Designing a nanobody against a YtzH-like protein

The starting design is a 120-residue nanobody that sits mainly against the helices of a YtzH-like protein from Sporolactobacillaceae. All structures and binding effects here are computed, not measured.

Target sequence: MSLTANDRLNLIKDILRTHHLDGAASSSEYQQLYRTAQTLINDSNEQVTNANETLQAISDYSAKGMSLSGYDDHITENKDNLNSWLQTLNHNHPSKGWFAQRL

Starting nanobody: QVQLQESGGGLVQAGGSLRLSCAASGSISSMDVMGWYRQAPGKQRELVAHSLRNGKTYYADSVKGRFTISRDNAKNTVYLQMNSLKPEDTAVYYCNAIKFIDDFSDYDYWGQGTQVTVSS

The two are predicted to dock like this:
């Protein structure tokens, strides 16, 4: 199953909002975030390329999150970054705010 | 289908070194994440190190500065260099590879494990 680039961006925003609001994340959420960010970074078609630095930062955040044992301050250390990334992505791609529930 | 086989485990005195190898039956350059995990008896499996396709690496805090993950794409092999070994590093070490398939799924490959025992 493949998403459009806009669907991928909205999925990233939804996961980042969840991390910011809940202050907690699972390994599977970090893996989804990393996968989706890397797909957007590697997609040469881009309407998201002026967000490339932000997507790379989200990729690094998620890659580190995948490596953590679940007791880390990773979300807390990144609270300001999460806000800044969401502001950048919303400015460039205004969101309708949905989360995909597909397999 | 990729098979992973670890080697290089064994018994070593505290302060010693070992190098683990993970040979893959297919190309490791196509893997999005390569990693090492370990599990001591009675404990949960824990991440030791990741190596990402773009060359970045990440380590558990307990092993930073002592362990190094690396890849040799020509040999389809991932290594874990373990220096300054401590008794608490005693565990079965597993190689792991993840290949993304689509937006919601991946293949997740595991080796059979190799025992590392560090005597005090």
């Amino acid at each position: 199953m493949s998403l459009t680039a806009n669907d991928r961006l909205n999925l990233i925003k939804d996961i980042l909002r969840t991390h910011h609001l809940d202050g907690a994340a699972s390994s599977s959420e970090y893996q989804q975030l990393y996968r989706t960010a890397q797909t957007l970074i590697n997609d040469s078609n881009e309407q998201v390329t002026n967000a490339n630095e932000t997507l790379q930062a989200i990729s690094d955040y998620s890659a580190k999150g995948m490596s953590l044992s679940g007791y880390d301050d990773h979300i807390t250390e990144n609270k300001d970054n999460l806000n800044s990334w969401l502001q950048t992505l919303n400015h460039n791609h205004p969101s309708k705010g949905w989360f995909a529930q597909r397999l | 289908q990729v098979q992973l086989q670890e080697s290089g485990g064994g018994l070593v005195q505290a302060g010693g070194s070992l190098r683990l190898s993970c040979a893959a039956s297919g190309s490791i350059s196509s893997m999005d994440v390569m990693g090492w995990y370990r599990q001591a008896p009675g404990k949960q499996r824990e991440l030791v190190a990741h190596s990402l396709r773009n060359g970045k690496t990440y380590y558990a805090d307990s092993v930073k500065g002592r362990f190094t993950i690396s890849r040799d794409n020509a040999k389809n092999t991932v290594y874990l260099q373990m220096n300054s070994l401590k008794p608490e590093d005693t565990a079965v070490y597993y190689c792991n590879a993840i290949k993304f398939i689509d937006d919601f799924s991946d293949y997740d490959y595991w080796g059979q494990g190799t025992q590392v025992t560090v005597s005090s």

Numbering runs sequentially along each chain, without an antibody scheme. The nanobody's CDR3 loop meets the target's N-terminus and the helix carrying Q31, Q32, Y34 and R35. Its CDR2 covers target Y34 and the helical stretch from D60 to M66. Replacements are always in the nanobody, and each variant is built on and compared with the best design so far.

1. What do S29G and D106E do? S29 has no steady contact, while D106 hydrogen-bonds to target Q31 and forms a salt bridge with R35. Result: The variant ranks better and is carried forward. E106 keeps the salt bridge but loses the hydrogen bond, and nanobody F100 now packs against Q31. G29 makes no lasting contact, though either replacement could be responsible.

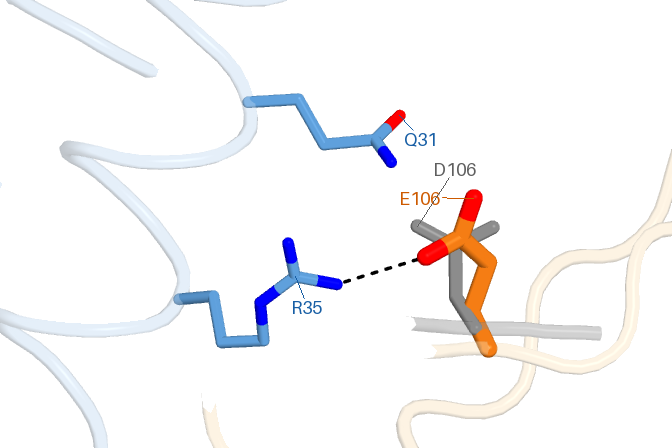
D106E beside target Q31 and R35, with the old side chain gray, the new one orange and target residues blue. Each close-up shows one of several predicted models, with close polar atoms joined by dashes; the description keeps to bonds found in a majority of the models.

2. How do M31F, V33I, T57A and S105N fare? V33 grazes target Y34 and S105 grazes R35; the other two have no steady contact. Result: This variant outperforms in silico and becomes the best design so far. I33 packs against target M66, and N105 makes a backbone hydrogen bond with R35. Isoleucine's extra carbon plausibly improves the hydrophobic fit, though its effect is not isolated.

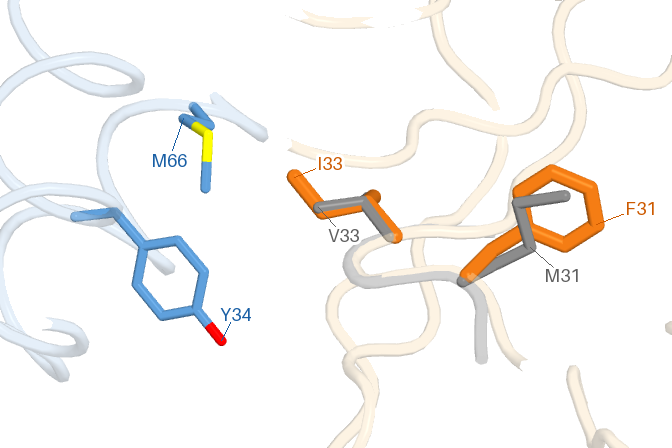
V33I and M31F with target Y34 and M66.

3. What follows from Y58F, F100V, D103Q and N105S? Y58 rests on target A63 and K64, F100 on Q31, Y34 and R35, and N105 bonds to R35. D103 pairs with R8 and hydrogen-bonds with M1, L3, Q32 and R35. Result: The variant ranks far worse and is dropped. The nanobody shifts pose, putting F58 on target D14 and T18, V100 on Q32 and Q103 on Y34. Losing D103's charge and F100's ring may unseat CDR3.

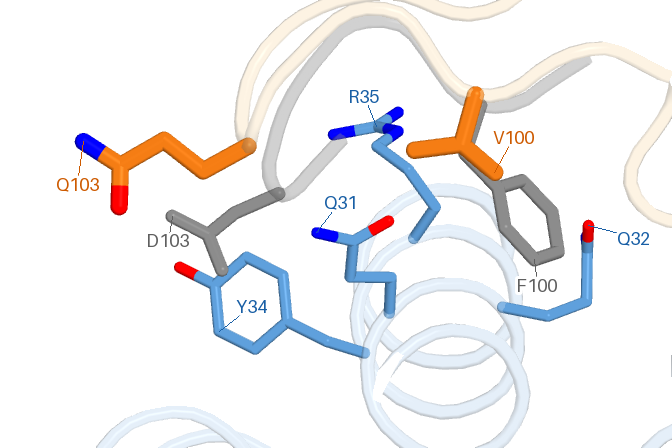
D103Q and F100V near target Q31, Q32, Y34 and R35, with the old binder laid onto the new pose.

4. What about N105D and E106D? Both original residues engage target R35, through a backbone hydrogen bond and a salt bridge respectively. Result: The pair is predicted to weaken binding and is not kept. D106 holds the bridge and regains Q31, and nanobody F104 gains a backbone bond with R35, but D105 hardly reaches it. These contacts do not clearly explain the decline.

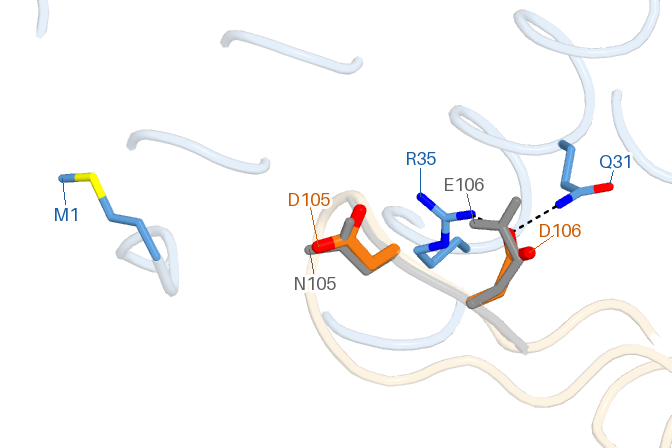
E106D and N105D beside target M1, Q31 and R35.

5. How does the complex respond to F100W, D103L, F104Y and E106N? F100 lies on target Q31, Y34 and R35, and F104 on M1, L3, L11 and Q32. The two acids pair with R8 and R35. Result: The variant underperforms badly in silico, with no reliable placement. Removing both salt-bridging charges is a plausible cause.

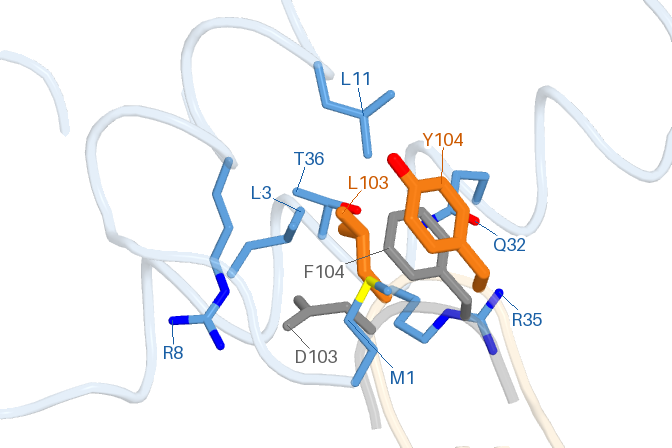
D103L and F104Y overlaid on the earlier pose, near target L3, R8, L11 and R35.

6. What happens with I98L and F104W? I98 brushes target Q31, and F104 covers M1, L3, L11 and Q32. Result: The ranking is essentially unchanged, so neither is adopted. L98 packs against Q31, while W104 keeps all but the M1 contact. This largely hydrophobic patch seems to accept a bigger ring.

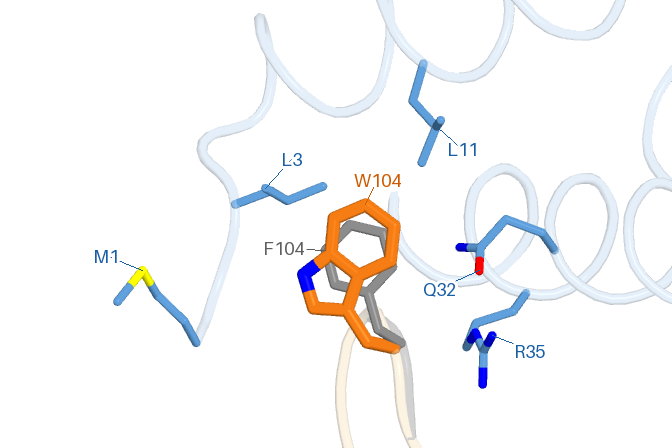
F104W among target M1, L3, L11, Q32 and R35.

7. Where do H50A, L52V, D102S and D103Y lead? H50 touches target M66, L52 touches Y34 and A63, D102 bonds to the M1 backbone, and D103 pairs with R8. Result: By the model, this variant is much less likely to bind, and its position is uncertain. Smaller CDR2 side chains and lost CDR3 charges may weaken both sides of the interface.

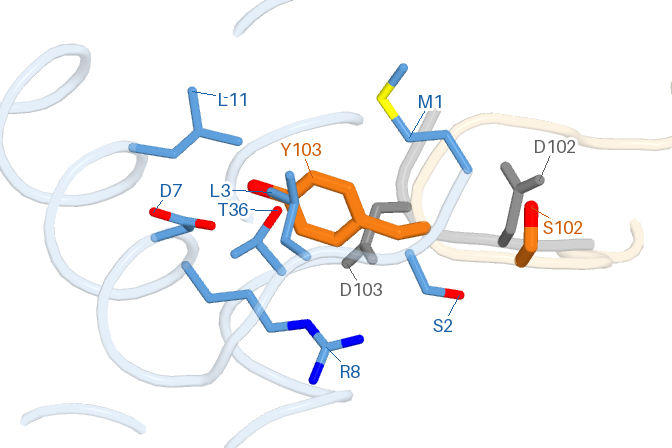
D103Y and D102S overlaid on the earlier pose, near target M1, L3 and R8.

8. What is the effect of F100G and N105Y? F100 spans target Q31, Y34 and R35, and N105 has a backbone bond with R35. Result: The pair is predicted to destabilize the complex severely, leaving no dependable pose. Glycine removes the packing ring and may loosen the loop, although the bulky tyrosine could also interfere.

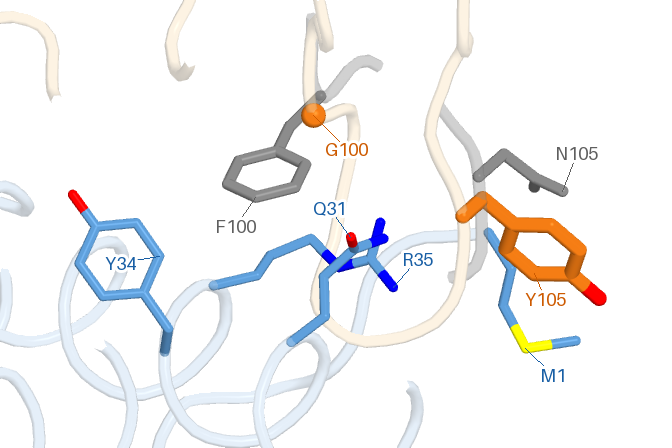
N105Y and F100G overlaid on the earlier pose, near target Q31, Y34 and R35.

9. How do D103M and F104L compare? The original neighbours share target M1, L3 and Q32, with D103 also reaching R8 and F104 reaching L11. Result: The variant ranks far worse and cannot be placed with confidence. Methionine cannot form the salt bridge and leucine offers less surface than a ring, so both may contribute.

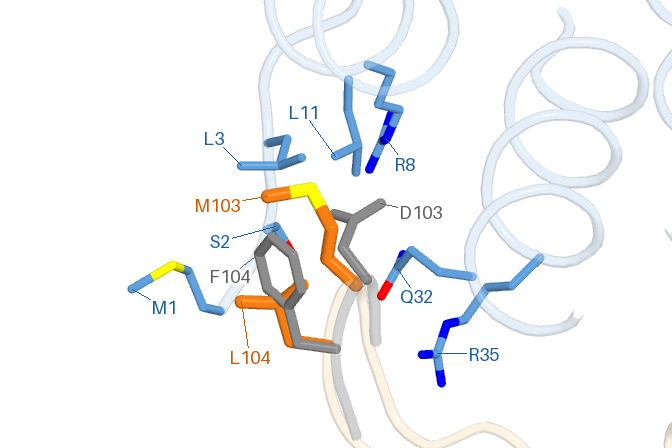
D103M and F104L overlaid on the earlier pose, near target L3, R8, L11 and Q32.

10. What comes of L52Y and F100Y? Both original residues pack against target Y34, with L52 also on A63 and F100 on Q31 and R35. Result: Predicted binding weakens sharply, and no clear pose emerges. A hydroxyl may be hard to bury at either site, but no modelled contacts confirm this.

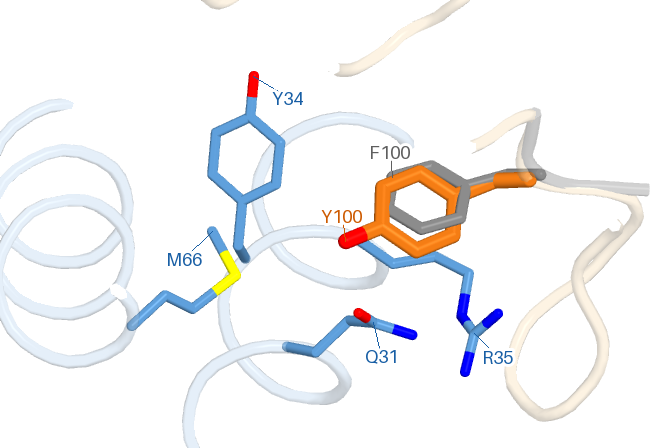
F100Y overlaid on the earlier pose, near target Q31, Y34, R35 and M66.

11. What do L52Y, Y58F, D102Y and F104N bring? L52 and Y58 meet at target A63, D102 bonds to M1, and F104 covers L3 and L11. Result: The variant falls far behind in silico, without a trustworthy pose. Among several possible causes, small, polar asparagine is a poor match for two leucines.

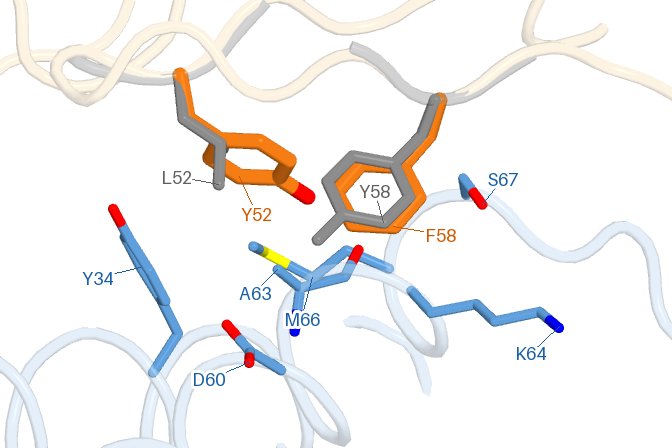
Y58F and L52Y overlaid on the earlier pose, near target Y34, A63 and K64.

12. How do H50Y, L52E, Y58N and I98L perform? The first three positions cover target Y34, A63, K64 and M66, while I98 skims Q31. Result: The model finds binding far less likely and settles on no pose. Since I98L was tolerated earlier, suspicion falls on CDR2, where a charge and an amide replace packing side chains.

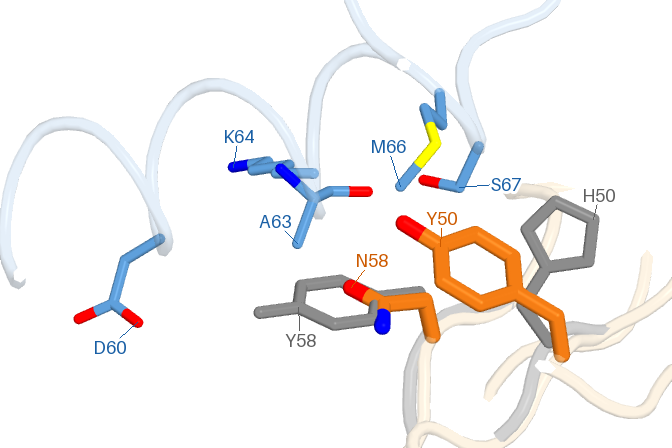
H50Y and Y58N overlaid on the earlier pose, near target A63, K64 and M66.

13. What about H50N, F100I, D102Q and F104L? H50 contacts target M66, F100 lies along Q31, Y34 and R35, and D102 and F104 meet the N-terminus. Result: The ranking drops steeply, and the placement is unreliable. Branched side chains may not reproduce the broad packing of the two CDR3 rings.

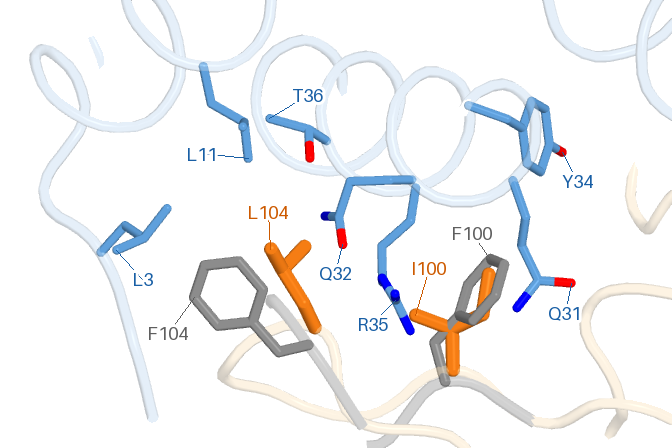
F104L and F100I overlaid on the earlier pose, near target L3, L11, Y34 and R35.

14. What happens with I33L, D102E, F104Q and E106D? The original residues contact target M66, M1, the L3 and L11 patch, and R35, respectively. Result: Strong destabilization is predicted, with no well-defined pose. Glutamine on the leucine patch is the most drastic chemical change, though the subtler ones may matter too.

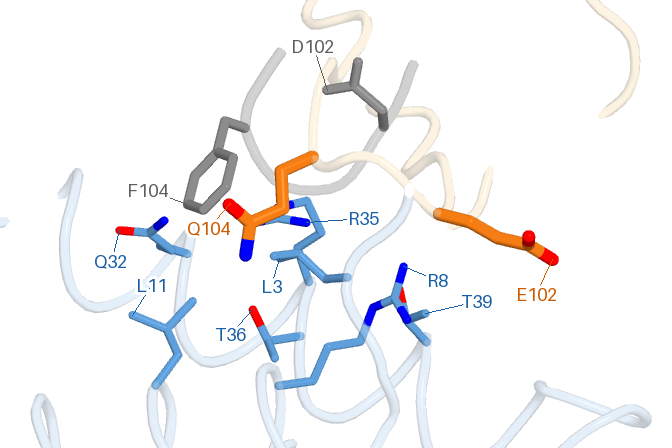
F104Q and D102E near target L3, R8, L11 and Q32.

15. What follows from L52F, K56N, Y58W and N105S? L52 packs against target Y34 and A63, and Y58 against A63 and K64. K56 now only grazes D60, and N105 bonds to R35. Result: The variant is predicted to strengthen binding and becomes the best design so far. F52 adds target M66, W58 adds S67, N56 hydrogen-bonds to D60 and touches A63, and S105 keeps the R35 bond. Nanobody H50 and N54 gain hydrogen bonds to S67 and D60. Broader rings edged by polar bonds probably fit this helical surface more fully.

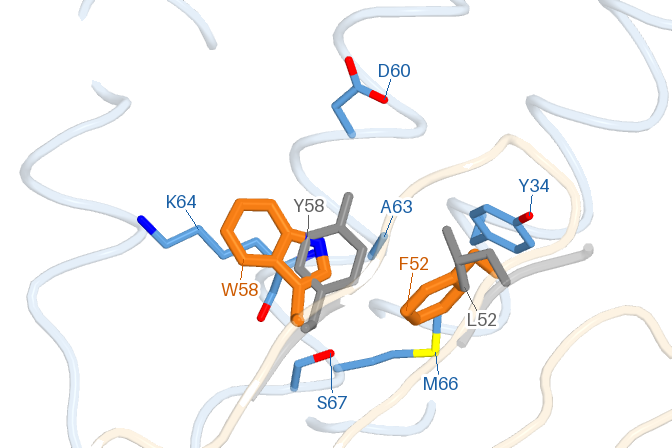
Y58W and L52F against target Y34, A63, K64, M66 and S67.

16. How do F104G and E106L fare? F104 covers target M1, L3, L11 and Q32, and E106 pairs with R35. Result: This variant ranks far worse and has no convincing pose. Giving up both hydrophobic packing and a salt bridge likely undermines CDR3.

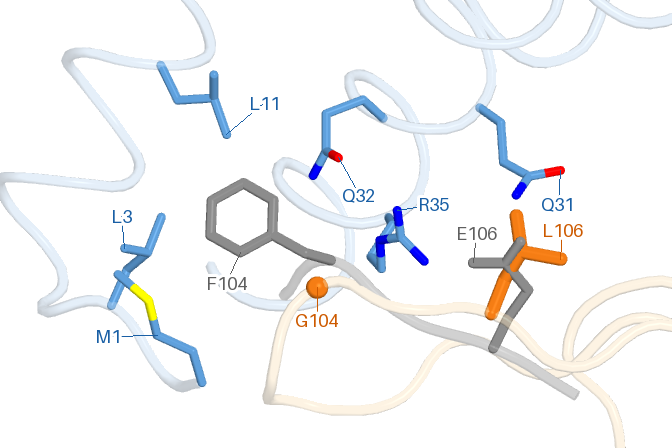
F104G and E106L overlaid on the earlier pose, near target L3, L11 and R35.

17. What do F52M, N54S, I98P and D102G do? F52 packs against target Y34, A63 and M66, N54 bonds with Y34 and D60, I98 brushes Q31, and D102 bonds to M1. Result: The variant underperforms heavily in silico, with its position unresolved. CDR2 may lose its fit, while proline and glycine could reshape CDR3.

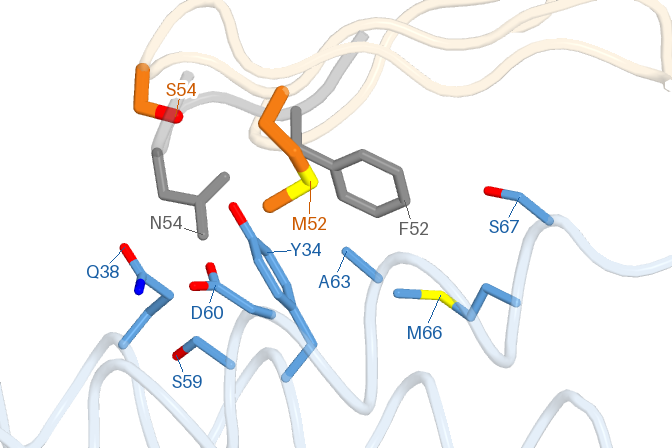
F52M and N54S overlaid on the earlier pose, near target Y34, D60, A63 and M66.

The best design overall is variant 15, carrying S29G, M31F, V33I, L52F, K56N, T57A, Y58W and D106E, with position 105 back to serine. It ranks far better than the start, and its predicted interface is confident.

Final nanobody: QVQLQESGGGLVQAGGSLRLSCAASGSIGSFDIMGWYRQAPGKQRELVAHSFRNGNAWYADSVKGRFTISRDNAKNTVYLQMNSLKPEDTAVYYCNAIKFIDDFSEYDYWGQGTQVTVSS

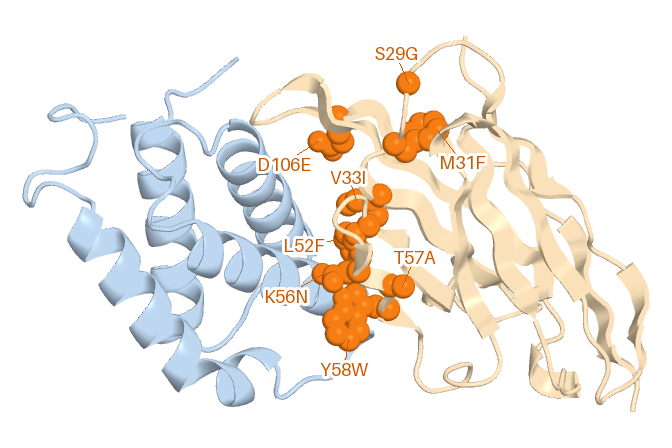
The final complex, with the target pale blue, the nanobody pale orange and side chains that differ from the start as orange spheres.

What does this target want from a binder? In CDR3, the predictions favor aspartate at 103 for target R8 and the N-terminal backbone, aspartate at 102 for M1, and glutamate at 106 for R35. They also favor phenylalanine at 100, against Q31, Y34 and R35, and phenylalanine or tryptophan at 104, against L3 and L11.

On the other side, they favor I33, F52 and W58 packing across target Y34, A63, M66 and S67, with N54 and N56 bonding to D60 and H50 to S67. They argue against neutralizing the CDR3 acids, shrinking its rings, or putting polar groups at 52 and 104. Because replacements always came in groups, each of these preferences is an inference.